Mutating an antibody Fv against a DUF488 family protein

The target was a bacterial DUF488 family protein with this sequence: MIEVRRIYDGLNKDNFNVFVDRLYPRGVKKENFNNVLWAKDLTPSSELRKAYHNKEISFKEFSDSYFKELNGNRDLSFLKGKDIVLLTAVKDIDKSHIPTLLKYLNENL

The starting Fv, with its heavy chain (HC) and light chain (LC) each numbered sequentially, was: VH: QVQLVQSGAEVKKPGASVKVSCKAFGYDFTDSYMHWVRQAPGQGLEWVGWIRPDYDDTNYAQKFQGRVTMTRDTSISTAYMELSRLRSDDTAVYYCAREGPDKLYLGIWGQGTMVTVSS VL: DIQMTQSPSSVSASVGDRVTIACRASESISDELNWYQQRPGKAPQLLIYAASKLHSGVPSRFSGSGSGTDFTLTINSLQPEDFATYYCQQFYDSPLTFGGGTKLEIK

Structure prediction before any mutation:
């Protein structure tokens, strides 16, 4: 099972908490991040983020390209067999990389 | 070479706004928070806030909330800080500073932009 | 907000002296304390991060120590180029806050 939360809404201590943004979540103290796995390698490339944020590509184009980036030969063993919380600092989750990542993980775990 | 280059000095009247730019060179602009720090003449350093350039998210010191707006244009690797309803005590040098990648410090600073607010 | 108190506010010393600057946080900040040097007319430059780690290119005569609330910057064998103002800064919690600065004057 995979749950999505903003990191500022709190961790689920019963689940495997995985932070999936490229940048450290400012406002979260280091001691409160110690029990969180930072999966930086699951984030979209710099080029793809720039294109989307500059409105050079649509959300659909972003999502399709990011999904292709994720489909590269990846080791997901650290996530298998776990109840996962995907944590993000992003305010508008539906317009972020999270829906695409969630789709990918649901298809490959 | 990593560097930050800021826009030139500004002279403003009370009640006006100012927008300072900070152009980044030599690194991926979206991989680091950008901070703004100011220094009034003869005074210490005061944190204004940060912008997260990847998702256009911001955090401002309470003192500036409602008067400051930080934005960015990733296509030209440039951050902006706009301060409105200027007062004479906003006279300061305004610095942009790059947060270290994966490190909690301000490692690269712009040269500073002097903003003078006088009648 | 975490208040940072530096002492002394100024110090005069001779070339070759050892100078110690103190920084106190109003609450524990673990080791998340940075030191910056600001020469007259210039932007601040990072010297020390994580209380004790030297930033790349910083001379070994600079050292930092402390954890929790009490921190120290030490300059061994003071050089003429060390004339500057020094600031501590906590990066533990928002808002980021700086000490009031210590002006080092060479006599």
């Amino acid at each position: 099972m995979i749950e999505v939360r903003r990191i500022y809404d709190g961790l689920n201590k019963d689940n495997f908490n995985v932070f999936v943004d490229r940048l450290y979540p400012r406002g979260v103290k280091k001691e409160n991040f110690n029990n969180v796995l930072w999966a930086k390698d699951l984030t979209p490339s710099s080029e793809l983020r720039k294109a989307y944020h500059n409105k050079e590509i649509s959300f659909k184009e972003f999502s399709d390209s990011y999904f292709k980036e994720l489909n590269g030969n990846r080791d997901l063993s650290f996530l298998k067999g776990k109840d996962i919380v995907l944590l993000t600092a992003v305010k508008d989750i539906d317009k972020s990389h999270i829906p695409t990542l969630l789709k990918y993980l649901n298809e490959n775990l | 070479q990593v560097q930050l280059v800021q826009s030139g000095a500004e002279v403003k009247k009370p009640g006006a706004s100012v927008k300072v730019s900070c152009k980044a060179f030599g690194y991926d602009f979206t991989d680091s928070y950008m901070h703004w720090v100011r220094q009034a003449p003869g005074q210490g350093l005061e944190w204004v806030g940060w912008i997260r350039p990847d998702y256009d998210d911001t955090n401002y010191a309470q003192k500036f909330q409602g008067r400051v707006t930080m934005t960015r244009d990733t296509s030209i690797s440039t951050a902006y800080m706009e301060l409105s309803r200027l007062r004479s005590d906003d006279t300061a040098v305004y610095y942009c500073a790059r947060e270290g990648p994966d490190k909690l410090y301000l490692g690269i600073w712009g040269q500073g932009t002097m903003v003078t607010v006088s009648s | 907000d975490i208040q940072m108190t530096q002492s002394p506010s100024s110090v005069s010393a001779s070339v070759g002296d050892r100078v110690t600057i103190a920084c106190r946080a109003s609450e524990s900040i673990s080791d998340e304390l940075n030191w910056y040097q600001q020469r007259p007319g210039k932007a601040p430059q990072l010297l020390i991060y994580a209380a004790s780690k030297l930033h790349s290119g910083v001379p070994s005569r600079f050292s930092g120590s402390g954890s929790g609330t009490d921190f120290t910057l030490t300059i061994n064998s003071l050089q003429p180029e060390d004339f500057a103002t020094y600031y501590c800064q906590q990066f533990y919690d928002s808002p980021l806050t700086f000490g009031g600065g210590t002006k080092l004057e060479i006599k």

All structures and outcomes here were computed rather than measured, and real binding may differ.

The first mutant combined HC Y33E and HC P53N. In CDR-H1, Y33 lay against target L23, Y24 and R26 and hydrogen-bonded to the backbone of the latter two, while P53 in CDR-H2 only grazed target L23. Predicted binding was far weaker, so the starting design remained the parent, the best design so far and the basis for the next mutant. The mutant could not be placed reliably on the target. Losing the tyrosine was a plausible cause, but the two mutations could not be judged separately.

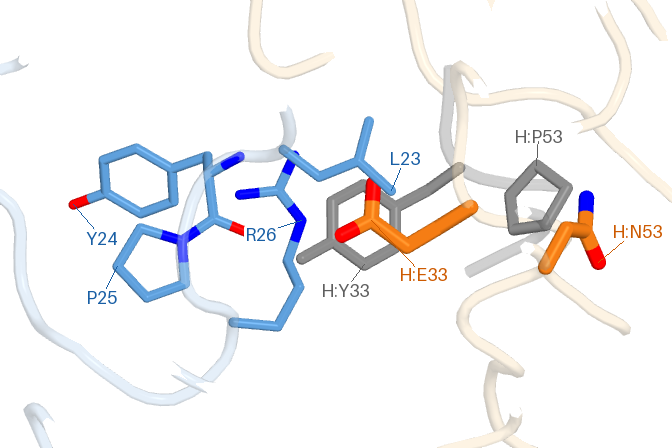
HC Y33E and HC P53N, with old side chains in gray, new ones in orange, and target L23, Y24, P25 and R26 in blue. Here and below, any dashes link polar atoms that lie close in one sampled model; the description keeps to bonds found in a majority of the models.

HC D57T replaced a CDR-H2 aspartate that rested against target K91 and formed a salt bridge with it. The mutant ranked worse and was dropped. Its position on the target was too uncertain to give new contacts, but a neutral threonine cannot form a salt bridge, which probably contributed.

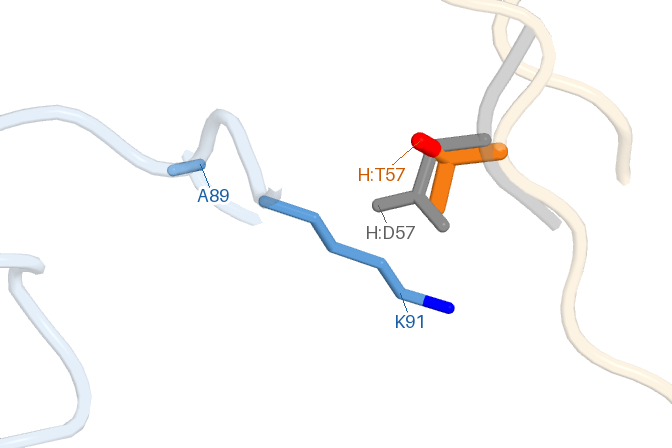
HC D57T beside target A89 and K91.

HC Y55F removed the hydroxyl from a CDR-H2 tyrosine that contacted target H53, V90 and H97 and hydrogen-bonded to H97. Computed binding stayed about level, and the parent was kept. Phenylalanine retained only the contact with target V90, while HC R72 now met target H53 and hydrogen-bonded to it, perhaps offsetting the loss.

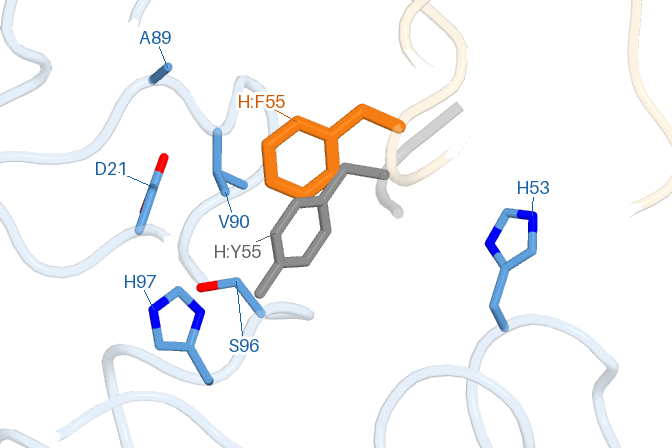
HC Y55F among target H53, V90, S96 and H97.

LC F91W enlarged a CDR-L3 ring that sat against target R26. It ranked about the same as the parent and was not adopted. Tryptophan only brushed the arginine, so its extra surface apparently went unused.

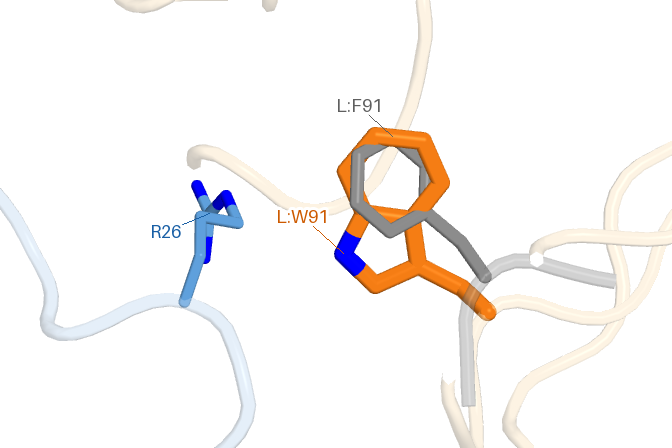
LC F91W next to target R26.

HC P101E and HC L104Y came together in CDR-H3, where P101 had no consistent target contact and L104 just reached target R26. The pair was predicted to stabilize the complex, and this mutant became the parent. HC E101 also found no lasting partner, but HC Y104 lay against target Y24, R26 and K30. Target R26 additionally gained packing from HC E99 and a hydrogen bond from the HC K103 backbone. A better fit of the loop around that arginine may have helped, though neither mutation could be credited alone.

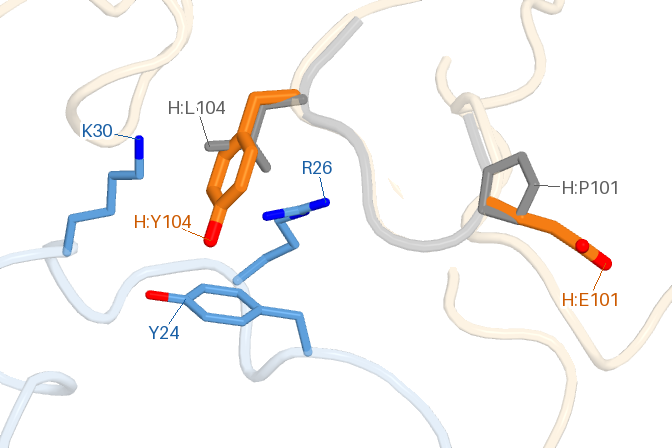
HC P101E and HC L104Y with target Y24, R26 and K30.

LC E32D shortened a CDR-L1 glutamate that, in the new parent, leaned on target K30 and formed a salt bridge with it. Predicted binding hardly moved, so glutamate stayed. Aspartate made both contacts too, suggesting that the flexible lysine could reach an acid of either length.

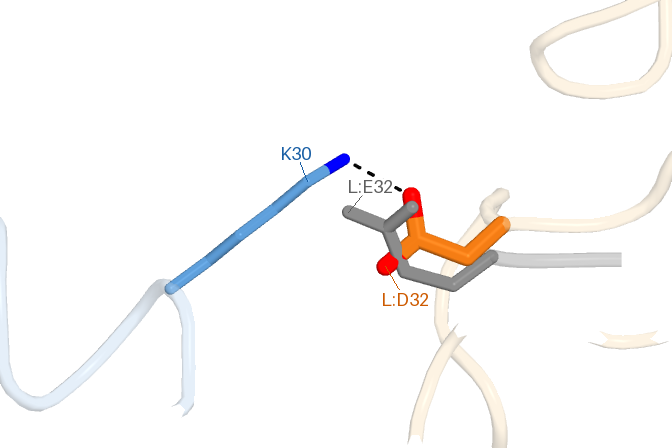
LC E32D beside target K30.

HC E99Y exchanged the CDR-H3 glutamate that lay alongside target R26 and paired with its charge. Computed binding went down sharply, and the mutation was discarded. No dependable arrangement of the complex emerged. The likely explanation was that tyrosine deprived the arginine of its countercharge while adding bulk to a site already lined with aromatic rings.

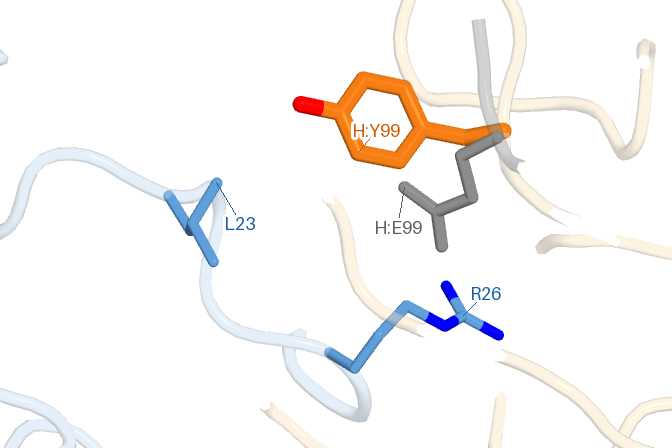
HC E99Y near target L23 and R26.

HC Y55D put a small acid in place of the ring that touched target H53, V90 and H97. The ranking was essentially unchanged, and tyrosine was retained. Aspartate made only glancing contact with target A89, V90 and K91, but its neighbors rearranged. HC D56 gained a salt bridge to target K91. HC R52 lost its bridge to target D21, hydrogen-bonded to the target A89 backbone and approached the like charge of target R6. As with phenylalanine here, gains and losses may have canceled.

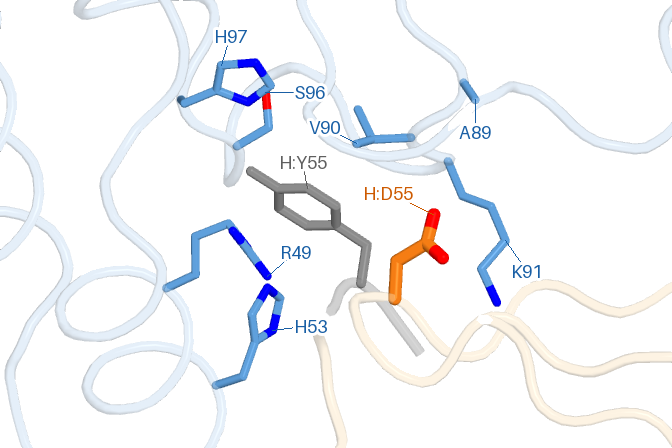
HC Y55D among target H53, A89, V90, K91 and H97.

LC F91W was tried again, now with the altered CDR-H3, where the phenylalanine still met target R26. Predicted binding was neither clearly stronger nor weaker, and the parent stood. This time tryptophan settled fully against the arginine, suggesting that either ring could serve.

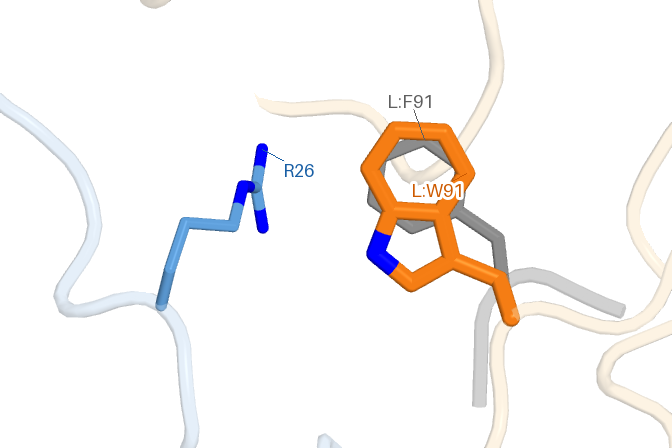
LC F91W with target R26.

HC T30I changed a CDR-H1 threonine that had only light contact with target L23 and R49 in the parent. Computed binding went up, and the mutation was carried forward. Isoleucine nestled against target R49 and K50, with a backbone hydrogen bond to R49. Salt bridges formed from HC D28 to target K50 and from HC D54 to target R49, while the one from HC D31 to target R22 was lost. Arginine and lysine have long nonpolar stems, and a hydrophobic neighbor may have covered these while steadying their charged tips near the acids.

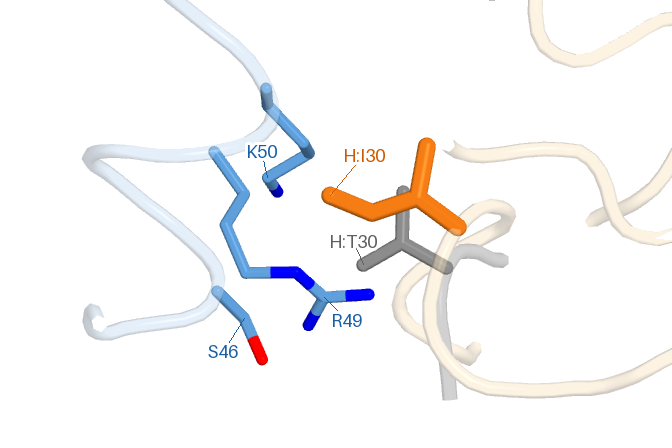
HC T30I beside target S46, R49 and K50.

LC F91D swapped the ring lying against target R26 for an acid. It was predicted to destabilize the complex and was set aside. Aspartate made no persistent contact with the target. Although its charge complemented arginine, it was probably too short to reach and offered no flat face to replace the ring.

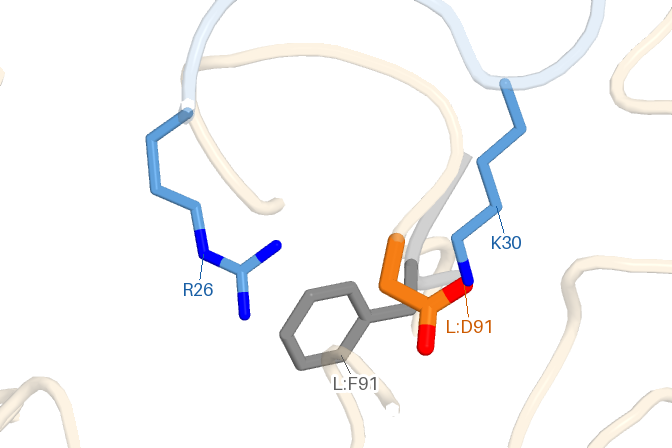
LC F91D near target R26 and K30.

HC Y33M replaced the tyrosine that contacted target L23, Y24 and R26 and hydrogen-bonded to the backbone of Y24 and R26. Predicted binding was weaker, so the parent was unchanged. Methionine still touched target L23 and R26, and HC D31 regained its salt bridge to target R22, but the backbone hydrogen bonds and the Y24 contact were gone. Hydrophobic bulk alone seemed a poor substitute for a ring bearing a hydroxyl.

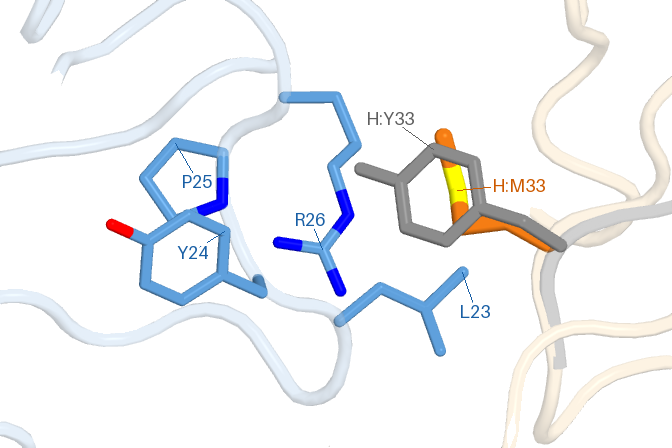
HC Y33M with target L23, Y24, P25 and R26.

HC R52K altered a CDR-H2 arginine that formed a salt bridge with target D21 and rested on target L23. The mutant ranked about level with the parent and was not taken further. Lysine kept the L23 contact without the bridge. Since HC Y55D had also lost that bridge at no net cost, it probably contributed little.

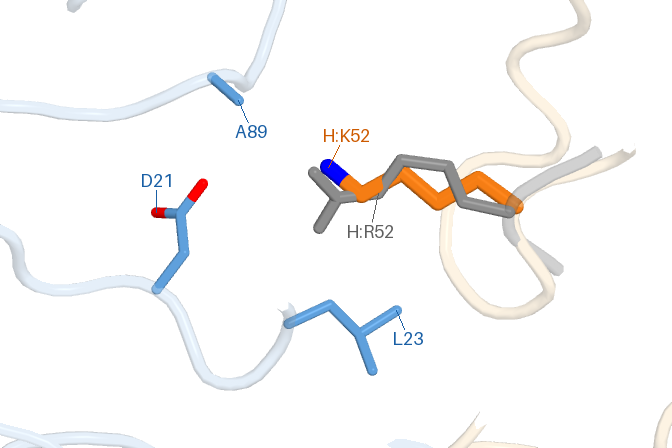
HC R52K near target D21, L23 and A89.

LC D93Y replaced a CDR-L3 aspartate that touched target K29 and paired with its charge. Computed binding fell, and aspartate was kept. Tyrosine still lay against the lysine but could not form the salt bridge, and the bridge from HC D57 to target K91 also disappeared. Either loss could have mattered.

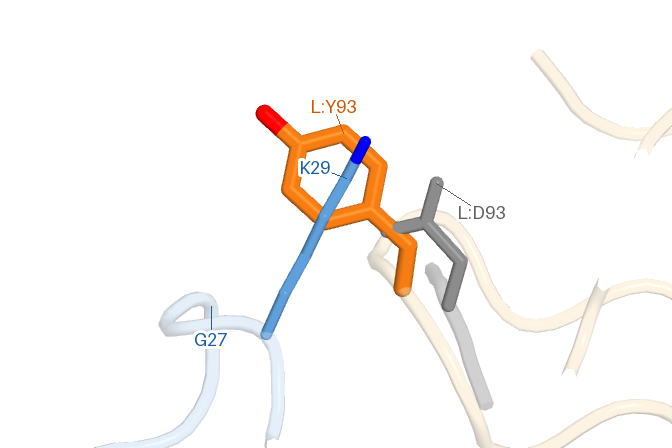
LC D93Y beside target G27 and K29.

HC Y104P changed the CDR-H3 tyrosine that spanned target Y24, R26 and K30. This mutant ranked better and became the parent. Yet proline only skimmed target R26, and both the HC K103 backbone hydrogen bond to target R26 and the LC E32 salt bridge to target K30 were lost. The contacts did not explain the result. Proline restricts the backbone and might have favored a suitable loop shape, but that was conjecture.

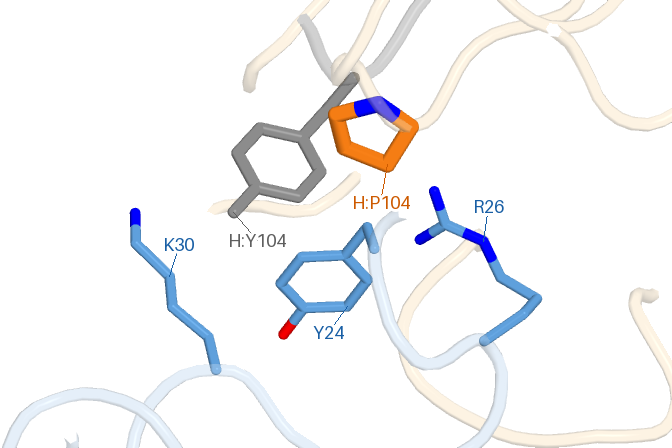
HC Y104P with target Y24, R26 and K30.

LC F91D was then made in this parent, again removing the ring beside target R26. Predicted binding weakened, and the mutation was left behind. Aspartate once more had no regular target partner. HC E99 and HC P104 gained packing against the arginine, apparently without making up for the ring.

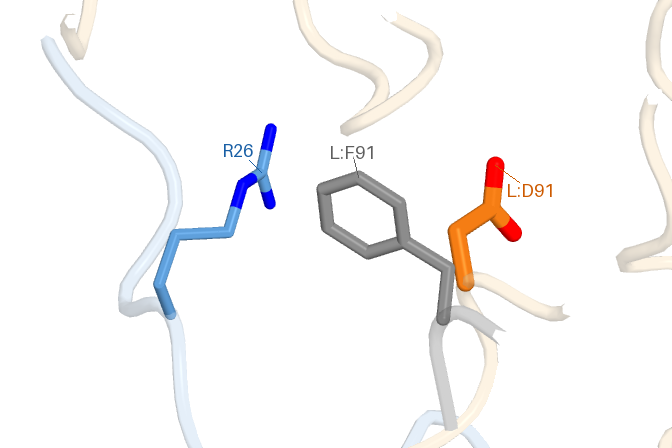
LC F91D next to target R26.

The best design overall carried HC T30I, HC P101E and HC L104P, the last by way of tyrosine. It ranked far better than the start, and its interface was predicted with confidence. Its sequence was: VH: QVQLVQSGAEVKKPGASVKVSCKAFGYDFIDSYMHWVRQAPGQGLEWVGWIRPDYDDTNYAQKFQGRVTMTRDTSISTAYMELSRLRSDDTAVYYCAREGEDKPYLGIWGQGTMVTVSS VL: DIQMTQSPSSVSASVGDRVTIACRASESISDELNWYQQRPGKAPQLLIYAASKLHSGVPSRFSGSGSGTDFTLTINSLQPEDFATYYCQQFYDSPLTFGGGTKLEIK

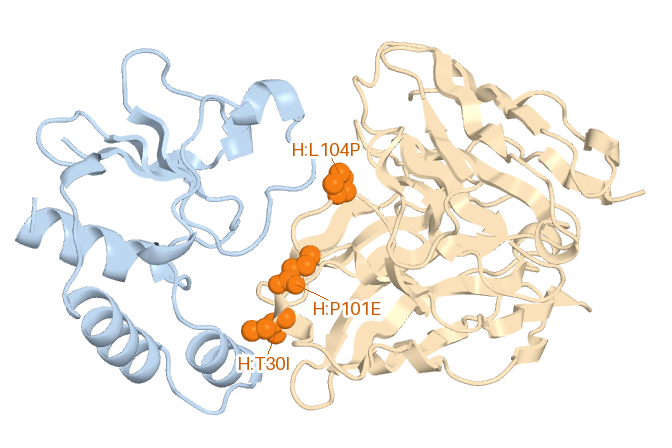
The final complex, with the target in pale blue, the binder in pale orange and side chains that differ from the start as orange spheres.

The predictions favored a binder that surrounded target R26 with an acid at HC 99 and with aromatic rings: tyrosine at HC 33, which also hydrogen-bonded to the target backbone, phenylalanine or tryptophan at LC 91, and HC W50, which was never varied. They also favored acids at HC 57 and LC 93, facing target K91 and K29, and a hydrophobic isoleucine at HC 30 against target R49 and K50. In CDR-H3, proline was preferred to tyrosine at HC 104, while the contribution of HC E101 remained unresolved. HC 52, HC 55 and LC 32 tolerated the substitutions tried. The changes to avoid were neutralizing the acids at HC 57, HC 99 or LC 93, and giving up the rings at HC 33 or LC 91, even for an acid whose charge seemed to suit target R26.